Designing a minibinder against a Bacillota DUF4180 domain-containing protein

Target sequence, possibly one domain of the full protein: MDYQIISSNDKKYLEIISSTTPMRSESDALELVSLCGENDTDLVMIHYAALSEDFFELKTKVAGDILQKLMNYRIKAVAVIPDEIIQKGRFRELALEMNKGPHFRMVASREEAEAWLLQ

Starting binder, 63 residues: KPSREDKIEFVKLMINAFSEFPDDASPEEEEKLLKLIRELYEKFEKGEVSVEEVEKKFKEVLQ

Folding the sequences together gives this model.
Amino acid sequence: MDYQIISSNDKKYLEIISSTTPMRSESDALELVSLCGENDTDLVMIHYAALSEDFFELKTKVAGDILQKLMNYRIKAVAVIPDEIIQKGRFRELALEMNKGPHFRMVASREEAEAWLLQ
Amino acid sequence: KPSREDKIEFVKLMINAFSEFPDDASPEEEEKLLKLIRELYEKFEKGEVSVEEVEKKFKEVLQ
Repeated sequence: MDYQIISSNDKKYLEIISSTTPMRSESDALELVSLCGENDTDLVMIHYAALSEDFFELKTKVAGDILQKLMNYRIKAVAVIPDEIIQKGRFRELALEMNKGPHFRMVASREEAEAWLLQ
Repeated sequence: KPSREDKIEFVKLMINAFSEFPDDASPEEEEKLLKLIRELYEKFEKGEVSVEEVEKKFKEVLQ
């Protein structure tokens, strides 16, 4: 994973920029959890380039597997996803429902993602 | 009042419902699923239904 640590207002989060092996399984989620532990944070921003195409295809169960693992380990995560991807088909409806909750959010703006993550 | 673990399970059940719902569903059928999810979420948050009852309801709709 290509990542950096961002510090703001006495909080820090991992920003996952990209990956040569984009996230597609619960094993990849566990790697992210380990990285959070190594850096003493439970806050994560995940960019689109770090997620596999399978994440956005709901029938693969990739999104469910990843998100369940992150939530079980108490990770608060936000994904920065191009709006054209968020608005596509049934994924749009899932994103709307997830965005109502406190565990995970999908947004098109890095600034909005950071504001939610640090609130 | 649902526990944290129950809330996580609800999210899992919701994601599974979206992923298992027929790809060729009409817009009306999709809207019925969305309304069911919203209704169950409201009741679940109020403690009026258990996560087990939610799972059963989703299974009925996905059949």

The site was mostly helical, with hydrophobic target residues (L58, M71, L94, M98) among charged ones (K61, R74, R90, E93, E97, K100). The starting binder laid helix 1 across the hydrophobic group, while the following loop and helix 2 met target R90, E93 and E97. All structures and binding outcomes here came from computation, not measurement. Each variant was made from the best design so far, called the parent sequence.

1. The predicted outcome of V11N/F18Y was a loss of binding. Binder V11 had rested against target M71 and M98, and binder F18 against target R90, E93, L94 and E97. The variant could not be placed reliably, so its contacts were unknown. Both edits added polar groups that may have been costly to bury, but neither could be blamed alone. The parent sequence stayed.

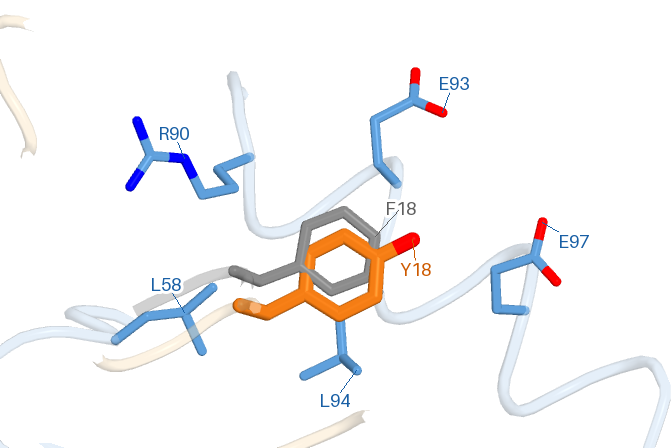
F18Y, with the old side chain gray, the new one orange, and target residues including R90, E93 and L94 blue. Throughout, dashed lines are the polar contacts of just the one model drawn; a bond that most other predictions lack is treated as absent in the text.

2. With K12I/F18W, the binder was expected to bind about as tightly as the parent sequence. Binder I12 kept the lysine's contact with target Q68 and added M71. Binder W18 retained target R90 and E93 but exchanged L94 and E97 for L58. Salt bridges also appeared elsewhere, yet these changes brought no net benefit, and the edits were not kept.

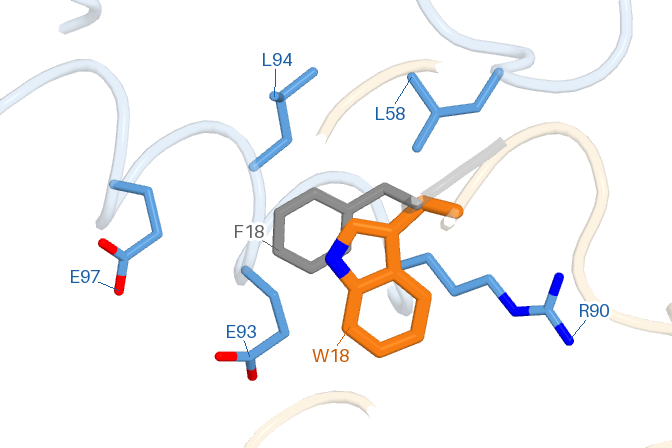
F18W among target L58, R90, E93, L94 and E97.

3. Variant K7L/V11M was modelled as a greatly improved binder and became the parent sequence. Binder K7 had lacked a steady partner, whereas L7 reached target P102 and H103. Binder M11 met target M71 and M98, as the valine had. Nearby, binder E5 gained a salt bridge to target R74, and binder K12 a hydrogen bond to target N72. More hydrophobic coverage probably helped, although the two edits' shares could not be separated.

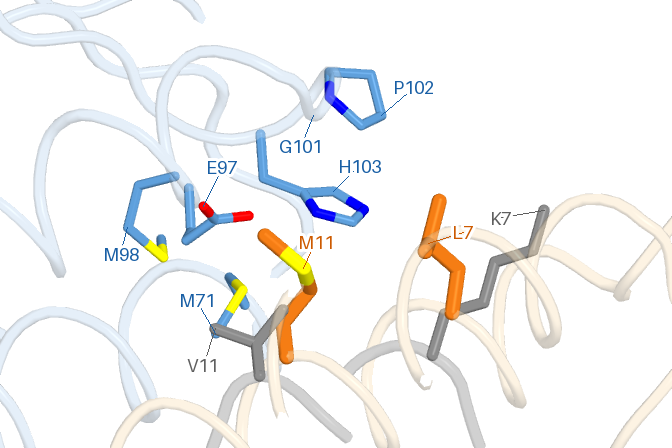
K7L and V11M beside target M71, M98, P102 and H103.

4. For L7E/Y41E, predicted affinity fell below that of the parent sequence. Binder E7 lost the leucine's contacts with target P102 and H103. On helix 2, binder Y41 had lain against target E97 and K100 and hydrogen bonded to the G101 backbone. Its replacement formed a salt bridge with K100 but sat close to the negative E97. Lost packing and charge repulsion were both plausible causes, and the pair was dropped.

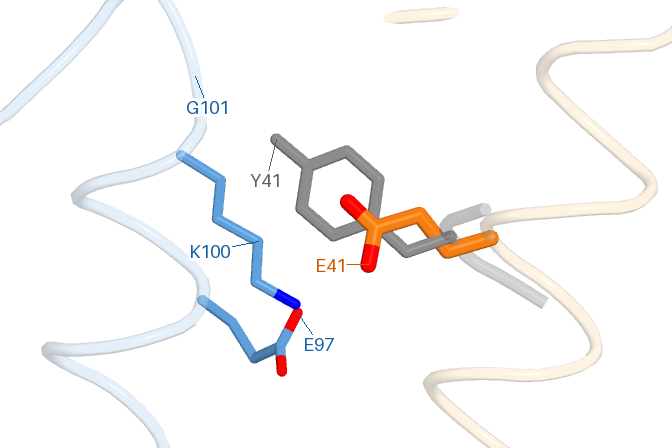
Y41E with target E97, K100 and G101.

5. The computed outcome of R4L was essentially no change in binding. Near the start of helix 1, binder R4 had touched target R74 despite their shared positive charge. The leucine removed that pairing and met target H103 instead. This looked like an even trade, and the parent sequence kept R4.

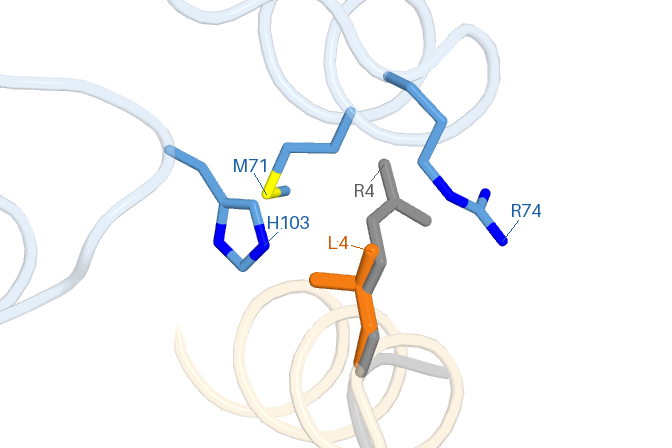
R4L near target M71, R74 and H103.

6. With E20K/P22A, the binder was expected to bind far less tightly, so neither edit was kept. Reversing the charge at binder position 20 removed its salt bridge to target K61. In the loop, A22 preserved the proline's backbone hydrogen bond to target R90, but binder F18 lost its hold on that arginine. The charge reversal, a more flexible loop, or both could have been responsible.

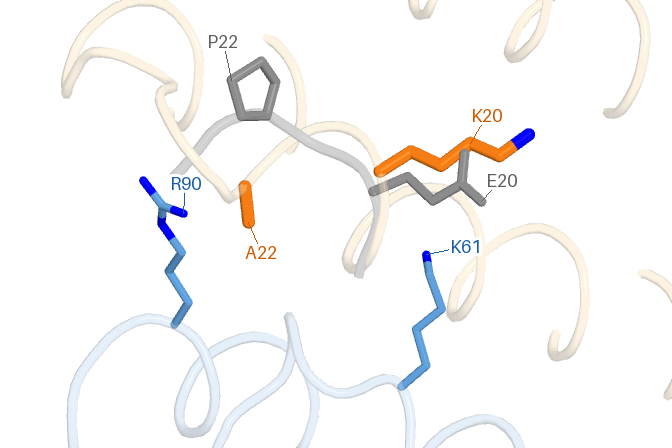
E20K and P22A with target K61 and R90.

7. Variant M11L was predicted to be about equivalent to the parent sequence and was not adopted. Binder L11 still touched target M71 but no longer reached M98, and binder R38 lost its salt bridge to target E97. A sizeable hydrophobic side chain at position 11 therefore seemed sufficient, with no special need for methionine.

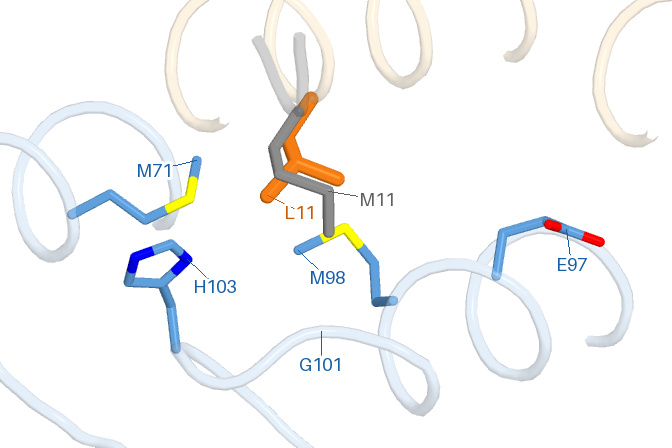
M11L beside target M71, M98 and H103.

8. For P22K, predicted affinity stayed about level, and the parent sequence kept its proline. Binder K22 made the same hydrogen bond to target R90, which came from the backbone and so needed no particular side chain. This tolerance suggested that E20K had been the more damaging edit in variant 6, though alanine was never tested alone.

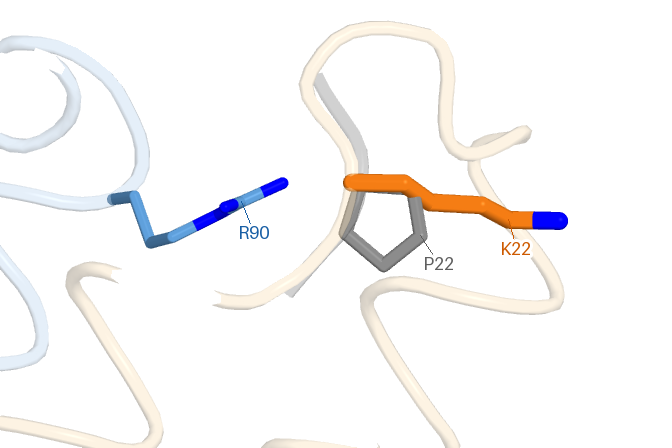
P22K next to target R90.

9. The predicted outcome of E30Q was weaker engagement of the target. Binder E30, on helix 2, had formed a salt bridge with target R90, which the glutamine only grazed. The two side chains are similar in size, so the lost negative charge was the likely cause. A new bridge from binder D23 to target R90 apparently did not compensate, and E30 stayed.

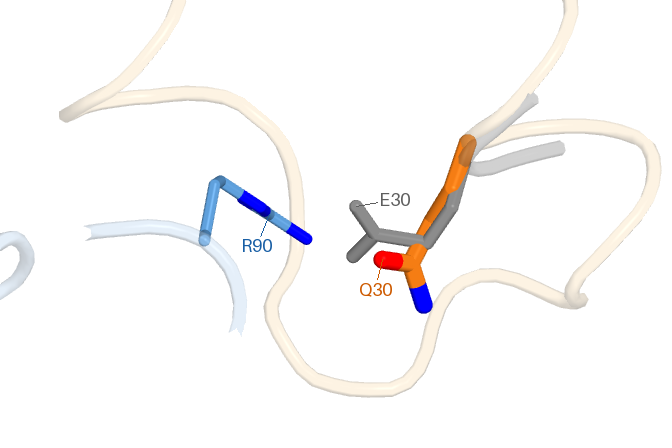
E30Q next to target R90.

10. With F18L, the binder was expected to bind more tightly, and this became the parent sequence. Binder L18 kept the contacts with target R90 and E93, including the backbone hydrogen bond to R90, and exchanged L94 and E97 for L58. Tryptophan had made the same exchange in variant 2 without a gain, so leucine's smaller size may have mattered more than reaching L58. Further along the helix, binder R4 took over from L7 at target H103.

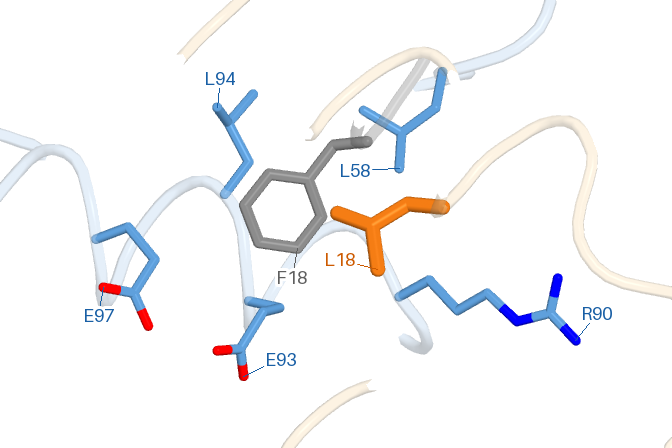
F18L among target L58, R90, E93, L94 and E97.

11. Variant Y41H was modelled as a poorer binder and was set aside. In this parent sequence, binder Y41 leaned on target K100. Histidine kept that contact and added a hydrogen bond to target E97, so the local contacts did not explain the loss. The larger tyrosine ring may have covered the lysine's aliphatic stem better. Binder R4 also let go of target M71 and H103.

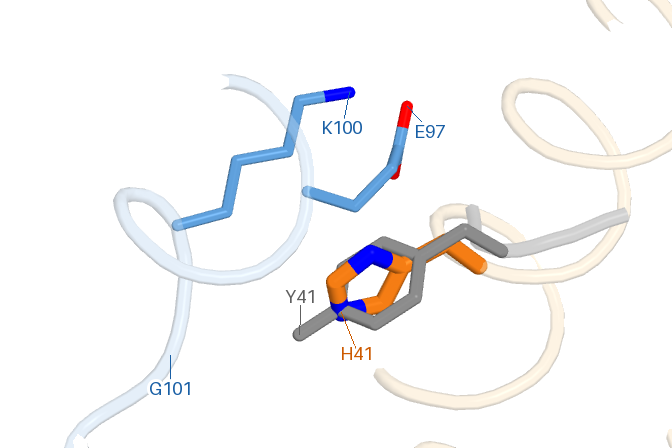
Y41H with target E97, K100 and G101.

12. For N16D/L18E, predicted affinity dropped sharply, and the parent sequence was retained. Binder N16 had hydrogen bonded to target K61, and binder L18 had nestled among target L58, R90 and E93. No dependable binding arrangement emerged for the variant. A carboxylate beside the hydrophobic L58 and acidic E93 was a plausible problem, but N16D could also have contributed.

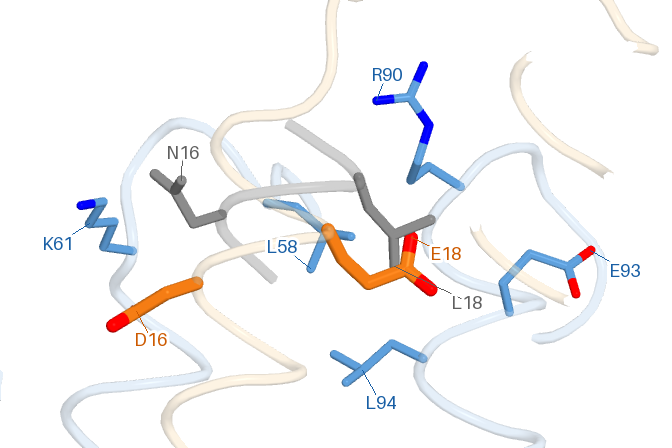
N16D and L18E with target L58, K61, R90 and E93.

13. The computed outcome of L34V was a loss of binding, so L34 stayed. Both side chains touched target E93 from helix 2, leaving no clear local explanation, although binder R4 again lost target M71 and H103. Valine is shorter and, being beta-branched, less favorable in a helix, so it may have loosened the fit or the binder's own fold.

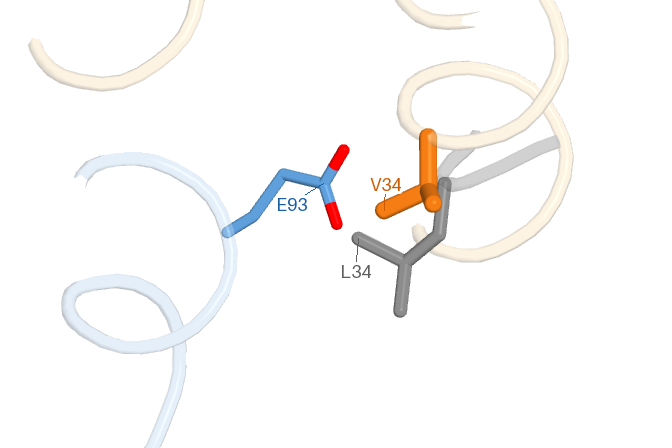
L34V beside target E93.

14. With I8V/K32E, the binder was expected to bind less tightly, and both edits were discarded. Binder I8 had spanned target Q68, M71 and N72, while the smaller valine touched M71 and H103. Binder position 32 had no lasting target contact with either charge. Reduced packing at position 8 was the more direct explanation, though an indirect effect of K32E remained possible.

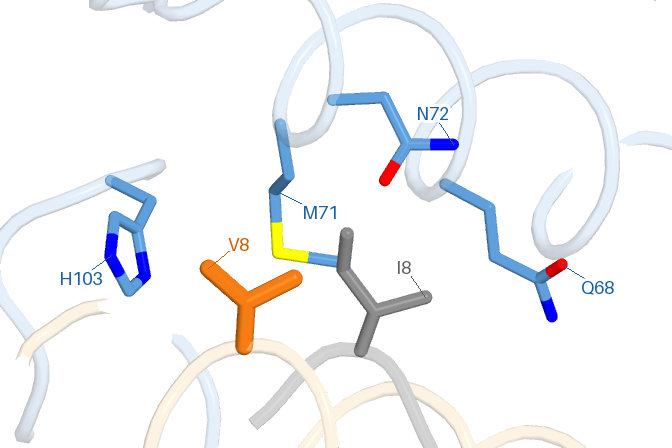
I8V among target Q68, M71, N72 and H103.

15. Variant E45L was predicted to bind much like the parent sequence and was not carried forward. Glutamate and leucine alike only brushed target K100 from this spot on helix 2. The position was probably too peripheral for a switch from charged to hydrophobic to matter.

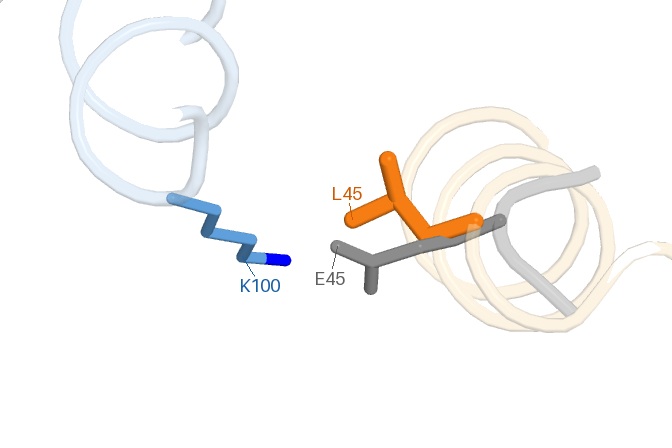
E45L near target K100.

16. For M14V/Y41H, predicted affinity fell far below that of the parent sequence, which was kept. Binder M14 had reached target L94 and E97, but valine reached only E97. Binder H41 made the same contacts as in variant 11. Because Y41H alone had cost less, M14V probably added to the damage, perhaps by being too short to cover L94.

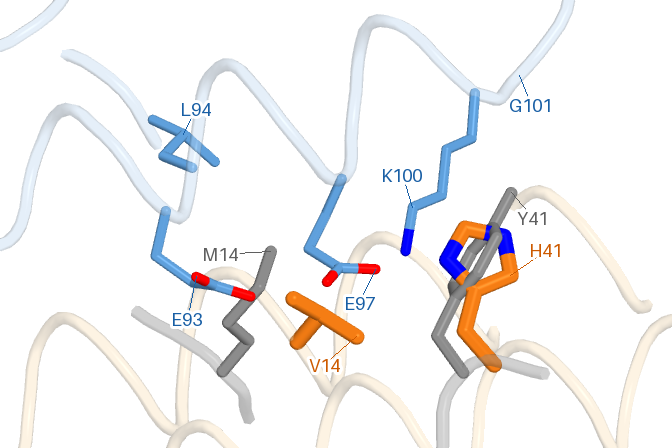
M14V and Y41H with target L94, E97 and K100.

The best design was variant 10, which carried K7L/V11M/F18L and was predicted to bind far better than the start, with a confidently modelled interface.

Final sequence: KPSREDLIEFMKLMINALSEFPDDASPEEEEKLLKLIRELYEKFEKGEVSVEEVEKKFKEVLQ

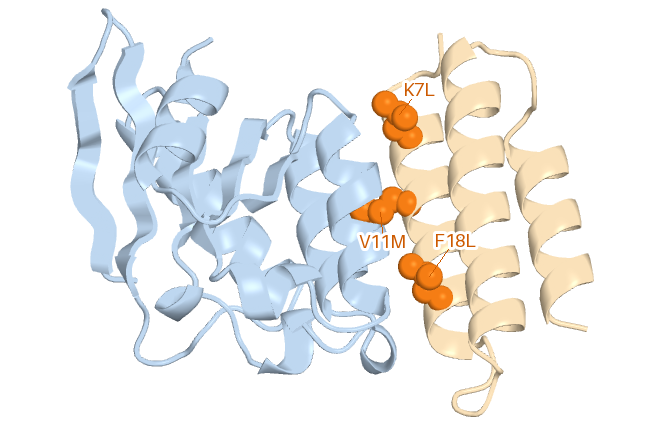
The whole final complex, with the target pale blue, the binder pale orange, and the K7L, V11M and F18L side chains as orange spheres.

Overall, the predictions favored a hydrophobic face on binder helix 1: isoleucine at 8 against target Q68, M71 and N72, methionine or leucine at 11, methionine at 14 reaching target L94, and leucine over phenylalanine at 18, beside target L58, R90 and E93. Leucine at 7 was part of the largest gain, although its own contacts did not persist in the final design.

Around that face, they favored holding target R90 with backbone hydrogen bonds from binder positions 18, 21 and 22 and with glutamate at 30. Helix 2 did best with leucine at 34 against target E93 and tyrosine at 41 against target K100. Binder positions 4, 22 and 45 tolerated the single edits tried. The changes to avoid were neutralizing E30, shortening L34 and putting histidine at 41. On the less certain evidence of paired edits, the predictions also disfavored lysine at 20, valine at 8 or 14, glutamate at 41, and polar or acidic replacements at 7, 11 or 18.